Biochemist: The target is acyl carrier protein from Aliivibrio fischeri: MLNIDVVIDAMDAAGISLDSDVTLKENQDIIFEDLGLDSLDLFNLFLELENLTDRAVPDEEVDNFKTISDILTKY

The starting antibody Fv, with heavy (HC) and light (LC) chains each numbered sequentially, is: VH: QVQLVQSGAEVKKPGASVKVSCKASGYTFTDSPIHWVRQAPGQGLEWMGWISPKKDNTNYAQKFQGRVTMTRDTSISTAYMELSRLRSDDTAVYYCARNNGESIFSTAYAFLYWGQGTLVTVSS VL: DIQMTQSPSSLSASVGDRVTITCRASQSINNYLNWYQQKPGKAPKLLIYAASSLESGVPSRFSGSGSGTDFTLTISSLQPEDFATYYCQQFRQLPLTFGQGTKVEIK

Structural biologist: All structures and binding outcomes here are computed, with no measurements behind them.

Biochemist: Would you keep HC S52->K + LC F91->Y or drop it?

Structural biologist: Keep it as the reference; predicted binding improves. HC S52 only grazes target D38, whereas lysine forms salt bridges with target D38 and D41 and lies against L40, while HC K55 gives up its D41 bridge. LC Y91 meets target F43 as phenylalanine does. Pairing a positive charge with both acids probably helps, though neither change is tested alone.

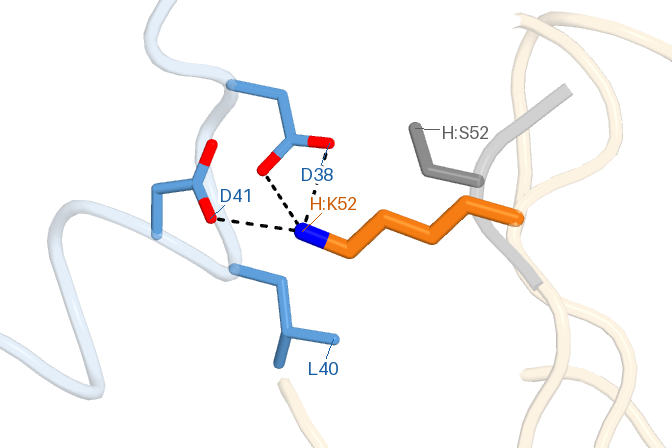
HC S52->K beside target D38, L40 and D41, with the old side chain gray, the new orange and target residues blue. Only one of the repeated predictions is pictured each time, with dashes for its possible hydrogen bonds; the text goes by what most predictions agree on, which may be fewer bonds.

Biochemist: Which binds more strongly, HC K55->R + HC F105->Y or the reference?

Structural biologist: The reference, in the prediction. HC F105 nestles among target L42, F43, F46 and V62. Tyrosine hydrogen-bonds to the target's V57 backbone but loses L42, V62 and a backbone bond to D59, so its hydroxyl may suit this greasy pocket poorly. HC R55 switches its backbone partner from target G36 to S17.

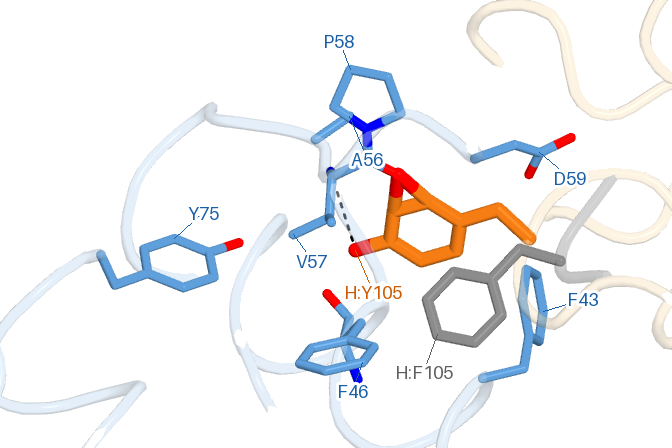
HC F105->Y with target F43, F46, V57 and D59.

Biochemist: Is HC S103->Q + LC Y91->R a stronger or weaker candidate?

Structural biologist: Weaker, the model suggests. HC 103 goes from brushing target S39 to having no stable partner, and LC R91 puts a charge against the nonpolar target F43. HC F105 and S106 each lose a hydrogen bond to target D59, which may explain the decline.

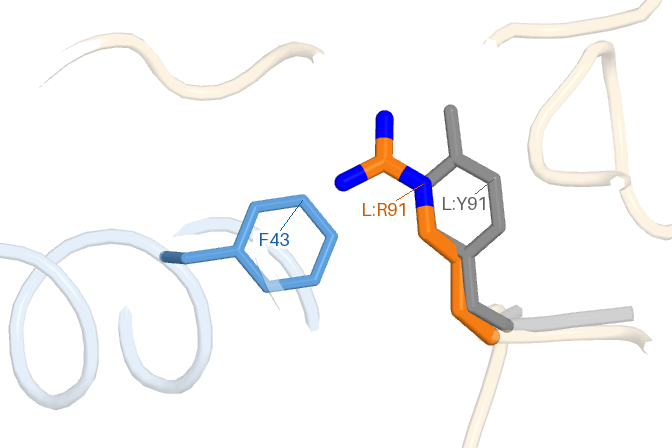
LC Y91->R beside target F43.

Biochemist: Is HC S106->G + HC Y109->K likely to hurt the interaction?

Structural biologist: Yes, severely by prediction, and no reliable complex emerges. In the reference, HC S106 hydrogen-bonds to target D59, while HC Y109 covers target L40 and F43 and hydrogen-bonds to N44. Glycine has no hydroxyl and lysine no ring, so either could be responsible.

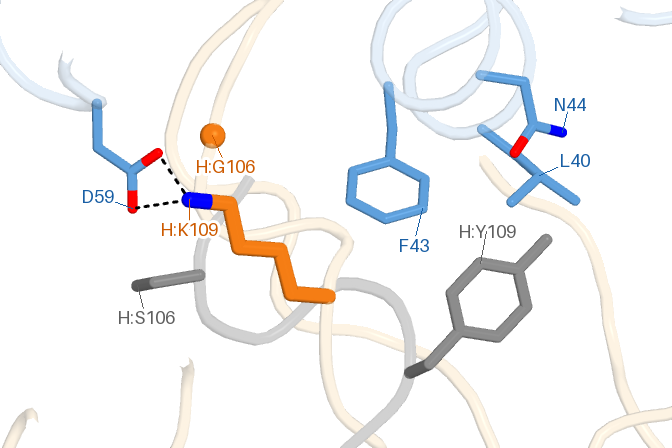
HC S106->G + HC Y109->K with target L40, F43, N44 and D59.

Biochemist: Does HC Y109->F + LC R92->Y weaken binding?

Structural biologist: Yes, predicted binding falls sharply, with the placement uncertain. HC F109 lacks the hydroxyl for bonding to target N44, and LC 92 loses the arginine that bonds to target N51. Both polar links may matter.

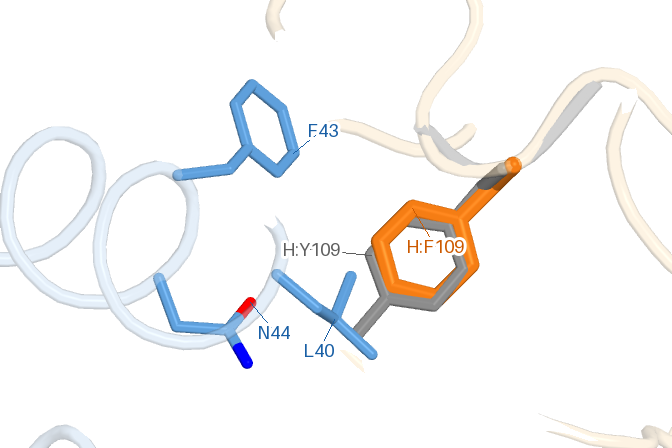
HC Y109->F overlaid on the reference pose, with target L40, F43 and N44.

Biochemist: Keep or drop HC K52->N + HC Y109->L?

Structural biologist: Drop it; expected binding suffers greatly, and the model finds no convincing arrangement. Neutral asparagine cannot form salt bridges with target D38 and D41, and leucine cannot hydrogen-bond to target N44.

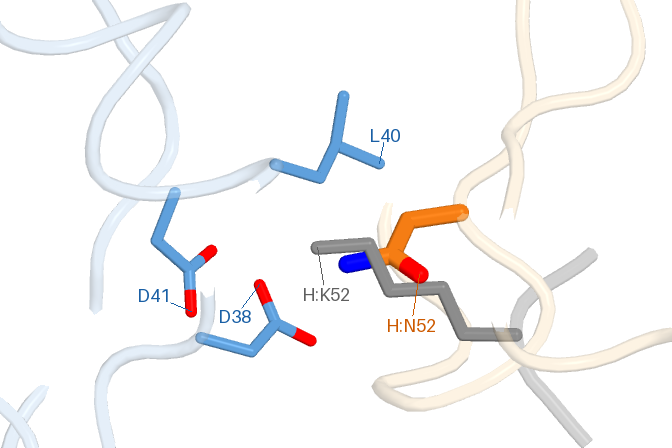
HC K52->N with target D38, L40 and D41.

Biochemist: How does LC Y32->M + LC Y91->F rank against the reference?

Structural biologist: The reference is predicted to bind far more strongly, and the candidate's position is unresolved. LC Y32 rests on target L47 and E50 and hydrogen-bonds to E50, a bond methionine cannot replace. Since LC F91 simply restores the starting residue, I suspect the methionine.

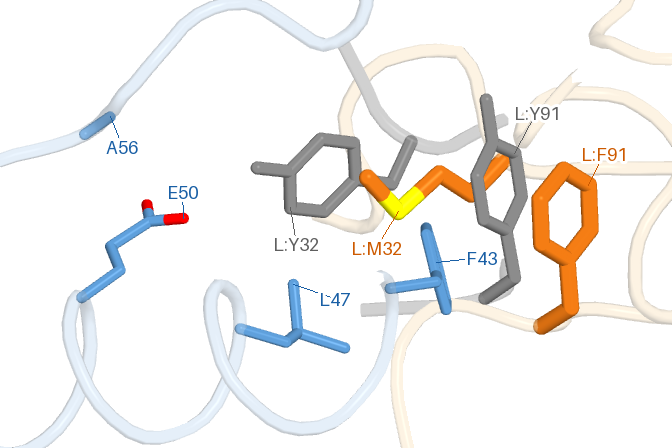
LC Y32->M + LC Y91->F with target F43, L47 and E50.

Biochemist: Would HC P33->E + HC S103->G be stronger or weaker?

Structural biologist: Stronger in the model, so it becomes the reference. HC 33 lies against target L40 before and after, and HC 103 still only skims target S39. These contacts don't explain the gain.

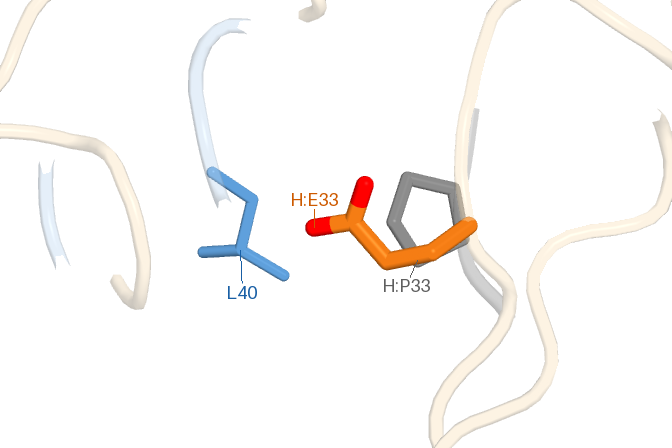
HC P33->E beside target L40.

Biochemist: Should I expect HC I104->E + LC Y32->Q to hurt?

Structural biologist: Yes, the computed loss is large, with no trustworthy binding geometry. HC I104 leans on target D59, which glutamate might repel. Glutamine at LC 32 can hydrogen-bond but lacks the ring that covers target L47 and E50.

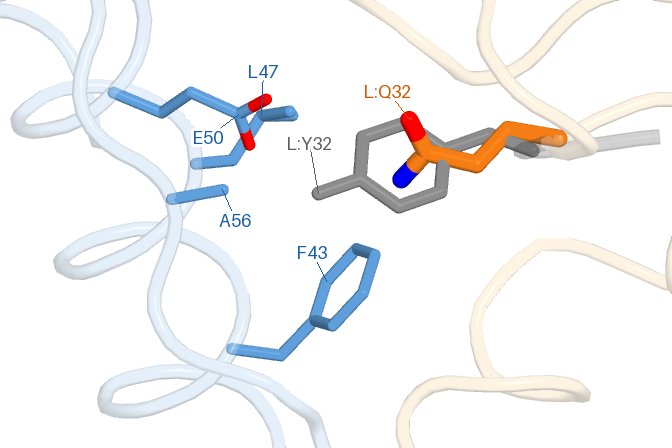
LC Y32->Q with target F43, L47 and E50.

Biochemist: Does HC F105->R + LC Y91->L weaken binding?

Structural biologist: Yes, greatly, according to the prediction. HC R105 gains a salt bridge to target D59 and a bond to the V57 backbone but abandons L42, F46 and V62. LC L91 still touches target F43. The polar gains apparently cannot repay the lost hydrophobic packing.

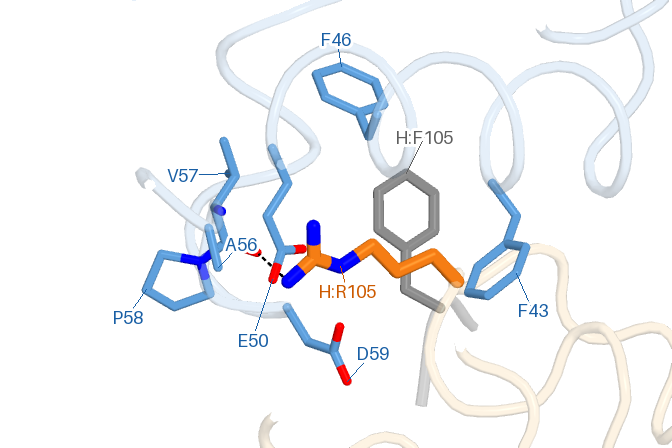
HC F105->R with target F43, F46, V57 and D59.

Biochemist: Would you keep HC W50->G + HC K52->R?

Structural biologist: Drop it; modelled binding is much poorer. Glycine removes the tryptophan's packing against target L40. HC R52 retains the bridge to target D41 but loses D38 and L40, so preserving the charge alone seems insufficient here.

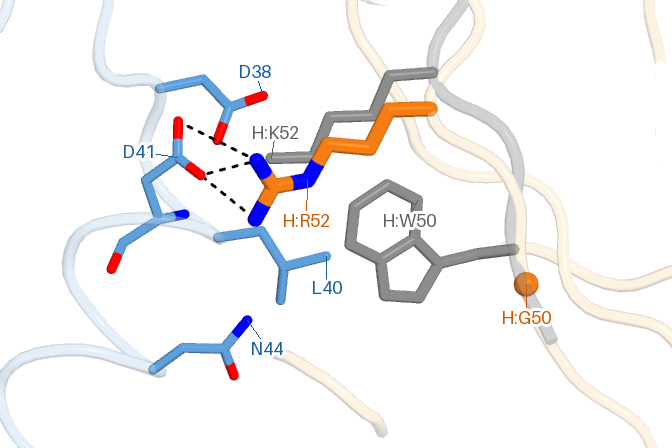
HC W50->G + HC K52->R with target D38, L40, D41 and N44.

Biochemist: Which ranks higher, HC I104->L + HC Y109->F or the reference?

Structural biologist: The reference, by a wide predicted margin. HC L104 still contacts target D59. HC F109 loses the hydrogen bond to target N44 and trades L40 and F43 for L47, while HC F105 loses target L42 and F46. The tyrosine hydroxyl may help hold this loop in place.

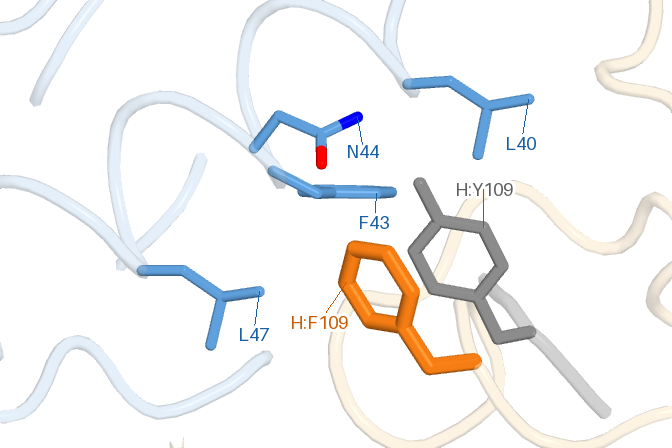
HC Y109->F with target L40, F43, N44 and L47.

Biochemist: Is HC F105->M + HC A108->F a stronger or weaker candidate?

Structural biologist: Much weaker, as modelled. HC M105 reaches target L47 but loses L42 and V62. HC A108 touches only target F43, whereas phenylalanine spreads over L40, F43, N44 and L47. The antibody shifts, and HC E33 and W50 leave target L40, perhaps because the new ring is too bulky.

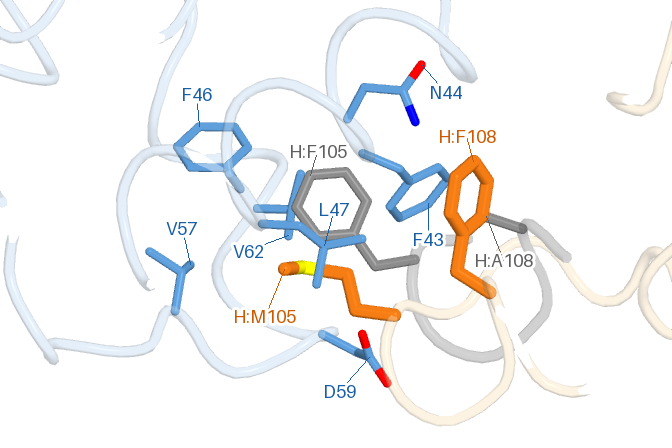
HC F105->M + HC A108->F with target F43, N44, F46, L47 and V62.

Biochemist: Is HC E33->M + HC F105->R likely to hurt?

Structural biologist: Yes, predicted binding drops steeply, and the docking is too uncertain to read. Methionine could plausibly suit target L40, so I suspect the arginine, which again replaces the ring in the hydrophobic pocket.

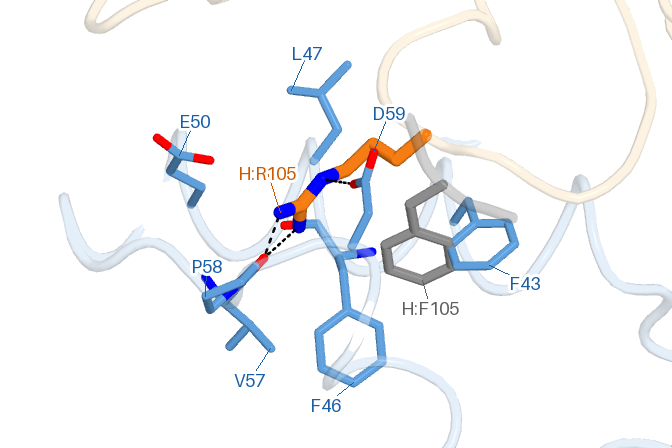
HC F105->R with target F43, F46, L47 and D59.

Biochemist: Does HC I104->Y + LC Y32->L weaken binding?

Structural biologist: Yes, the prediction is far worse. HC Y104 scarcely reaches target D59. LC L32 loses the bond to target E50 and only brushes F43 and L47. Both sites loosen, and HC W50 also leaves target L40.

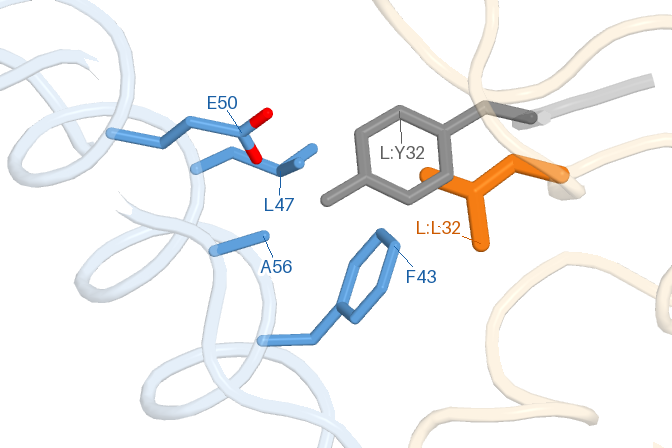
LC Y32->L with target F43, L47 and E50.

Biochemist: Keep or drop HC F105->L + HC Y109->G?

Structural biologist: Drop it; computed binding suffers heavily, with no dependable fit. Two rings flanking target F43 disappear at once. Leucine may underfill the pocket, and glycine offers no side chain to target L40 or N44.

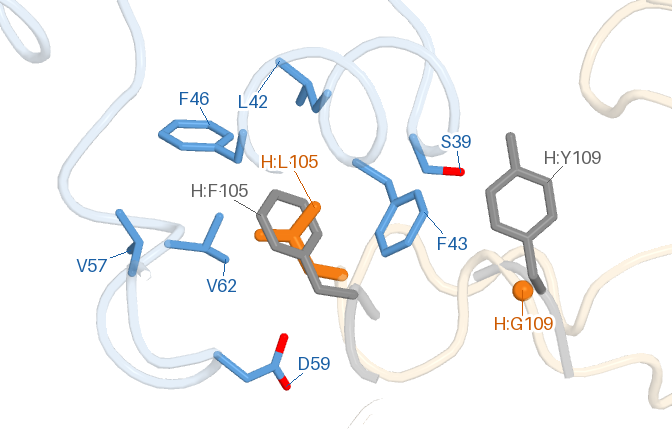
HC F105->L + HC Y109->G with target L42, F43, F46 and V62.

Biochemist: How does HC I104->L + HC A108->S rank against the reference?

Structural biologist: The candidate is predicted to bind more strongly and becomes the reference. HC L104 still rests on target D59 and HC S108 on target F43, so the contacts leave the gain unexplained. Leucine's presence here does suggest that HC Y109->F caused the loss when those two were paired.

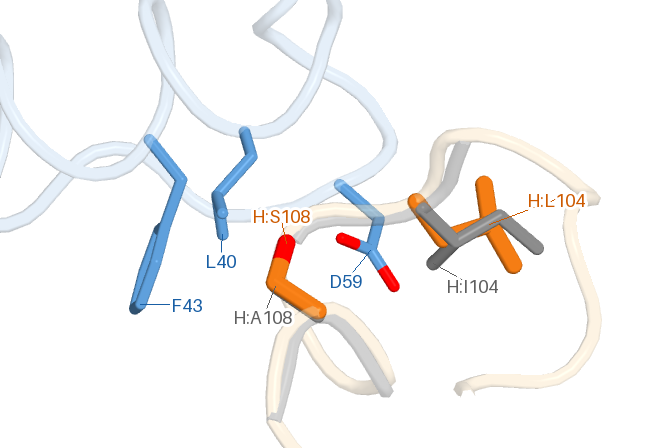
HC I104->L + HC A108->S with target L40, F43 and D59.

Biochemist: Which design is best overall?

Structural biologist: This one, combining HC P33->E + HC S52->K + HC S103->G + HC I104->L + HC A108->S + LC F91->Y. It is predicted to bind far better than the start, with a confidently modelled interface.

Its sequence is: VH: QVQLVQSGAEVKKPGASVKVSCKASGYTFTDSEIHWVRQAPGQGLEWMGWIKPKKDNTNYAQKFQGRVTMTRDTSISTAYMELSRLRSDDTAVYYCARNNGEGLFSTSYAFLYWGQGTLVTVSS VL: DIQMTQSPSSLSASVGDRVTITCRASQSINNYLNWYQQKPGKAPKLLIYAASSLESGVPSRFSGSGSGTDFTLTISSLQPEDFATYYCQQYRQLPLTFGQGTKVEIK

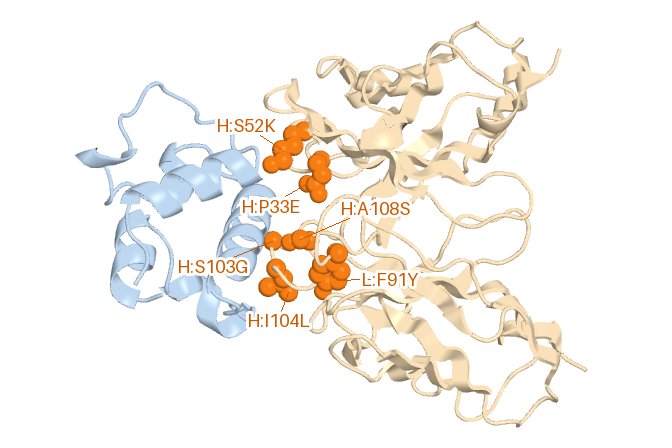
The final complex, with the target pale blue, the binder pale orange and side chains that differ from the start as orange spheres.

Biochemist: What does this target want from a binder?

Structural biologist: The predictions favor aromatic side chains on its hydrophobic helical face: HC F105 among target L42, F43, F46 and V62, HC W50 on L40, and LC Y91 on F43. They favor tyrosines that both pack and hydrogen-bond, HC Y109 to target N44 and LC Y32 to target E50. Around that core, HC K52 pairs with target D38 and D41, HC S106 bonds to D59, and LC R92 engages E50 and N51.

They also favor an aliphatic residue at HC 104 and small ones at HC 103 and 108. They disfavor polar or charged groups at HC 105, bulk at HC 108, and replacing HC Y109 or LC Y32. Because the changes come in pairs, each single-position preference remains an inference.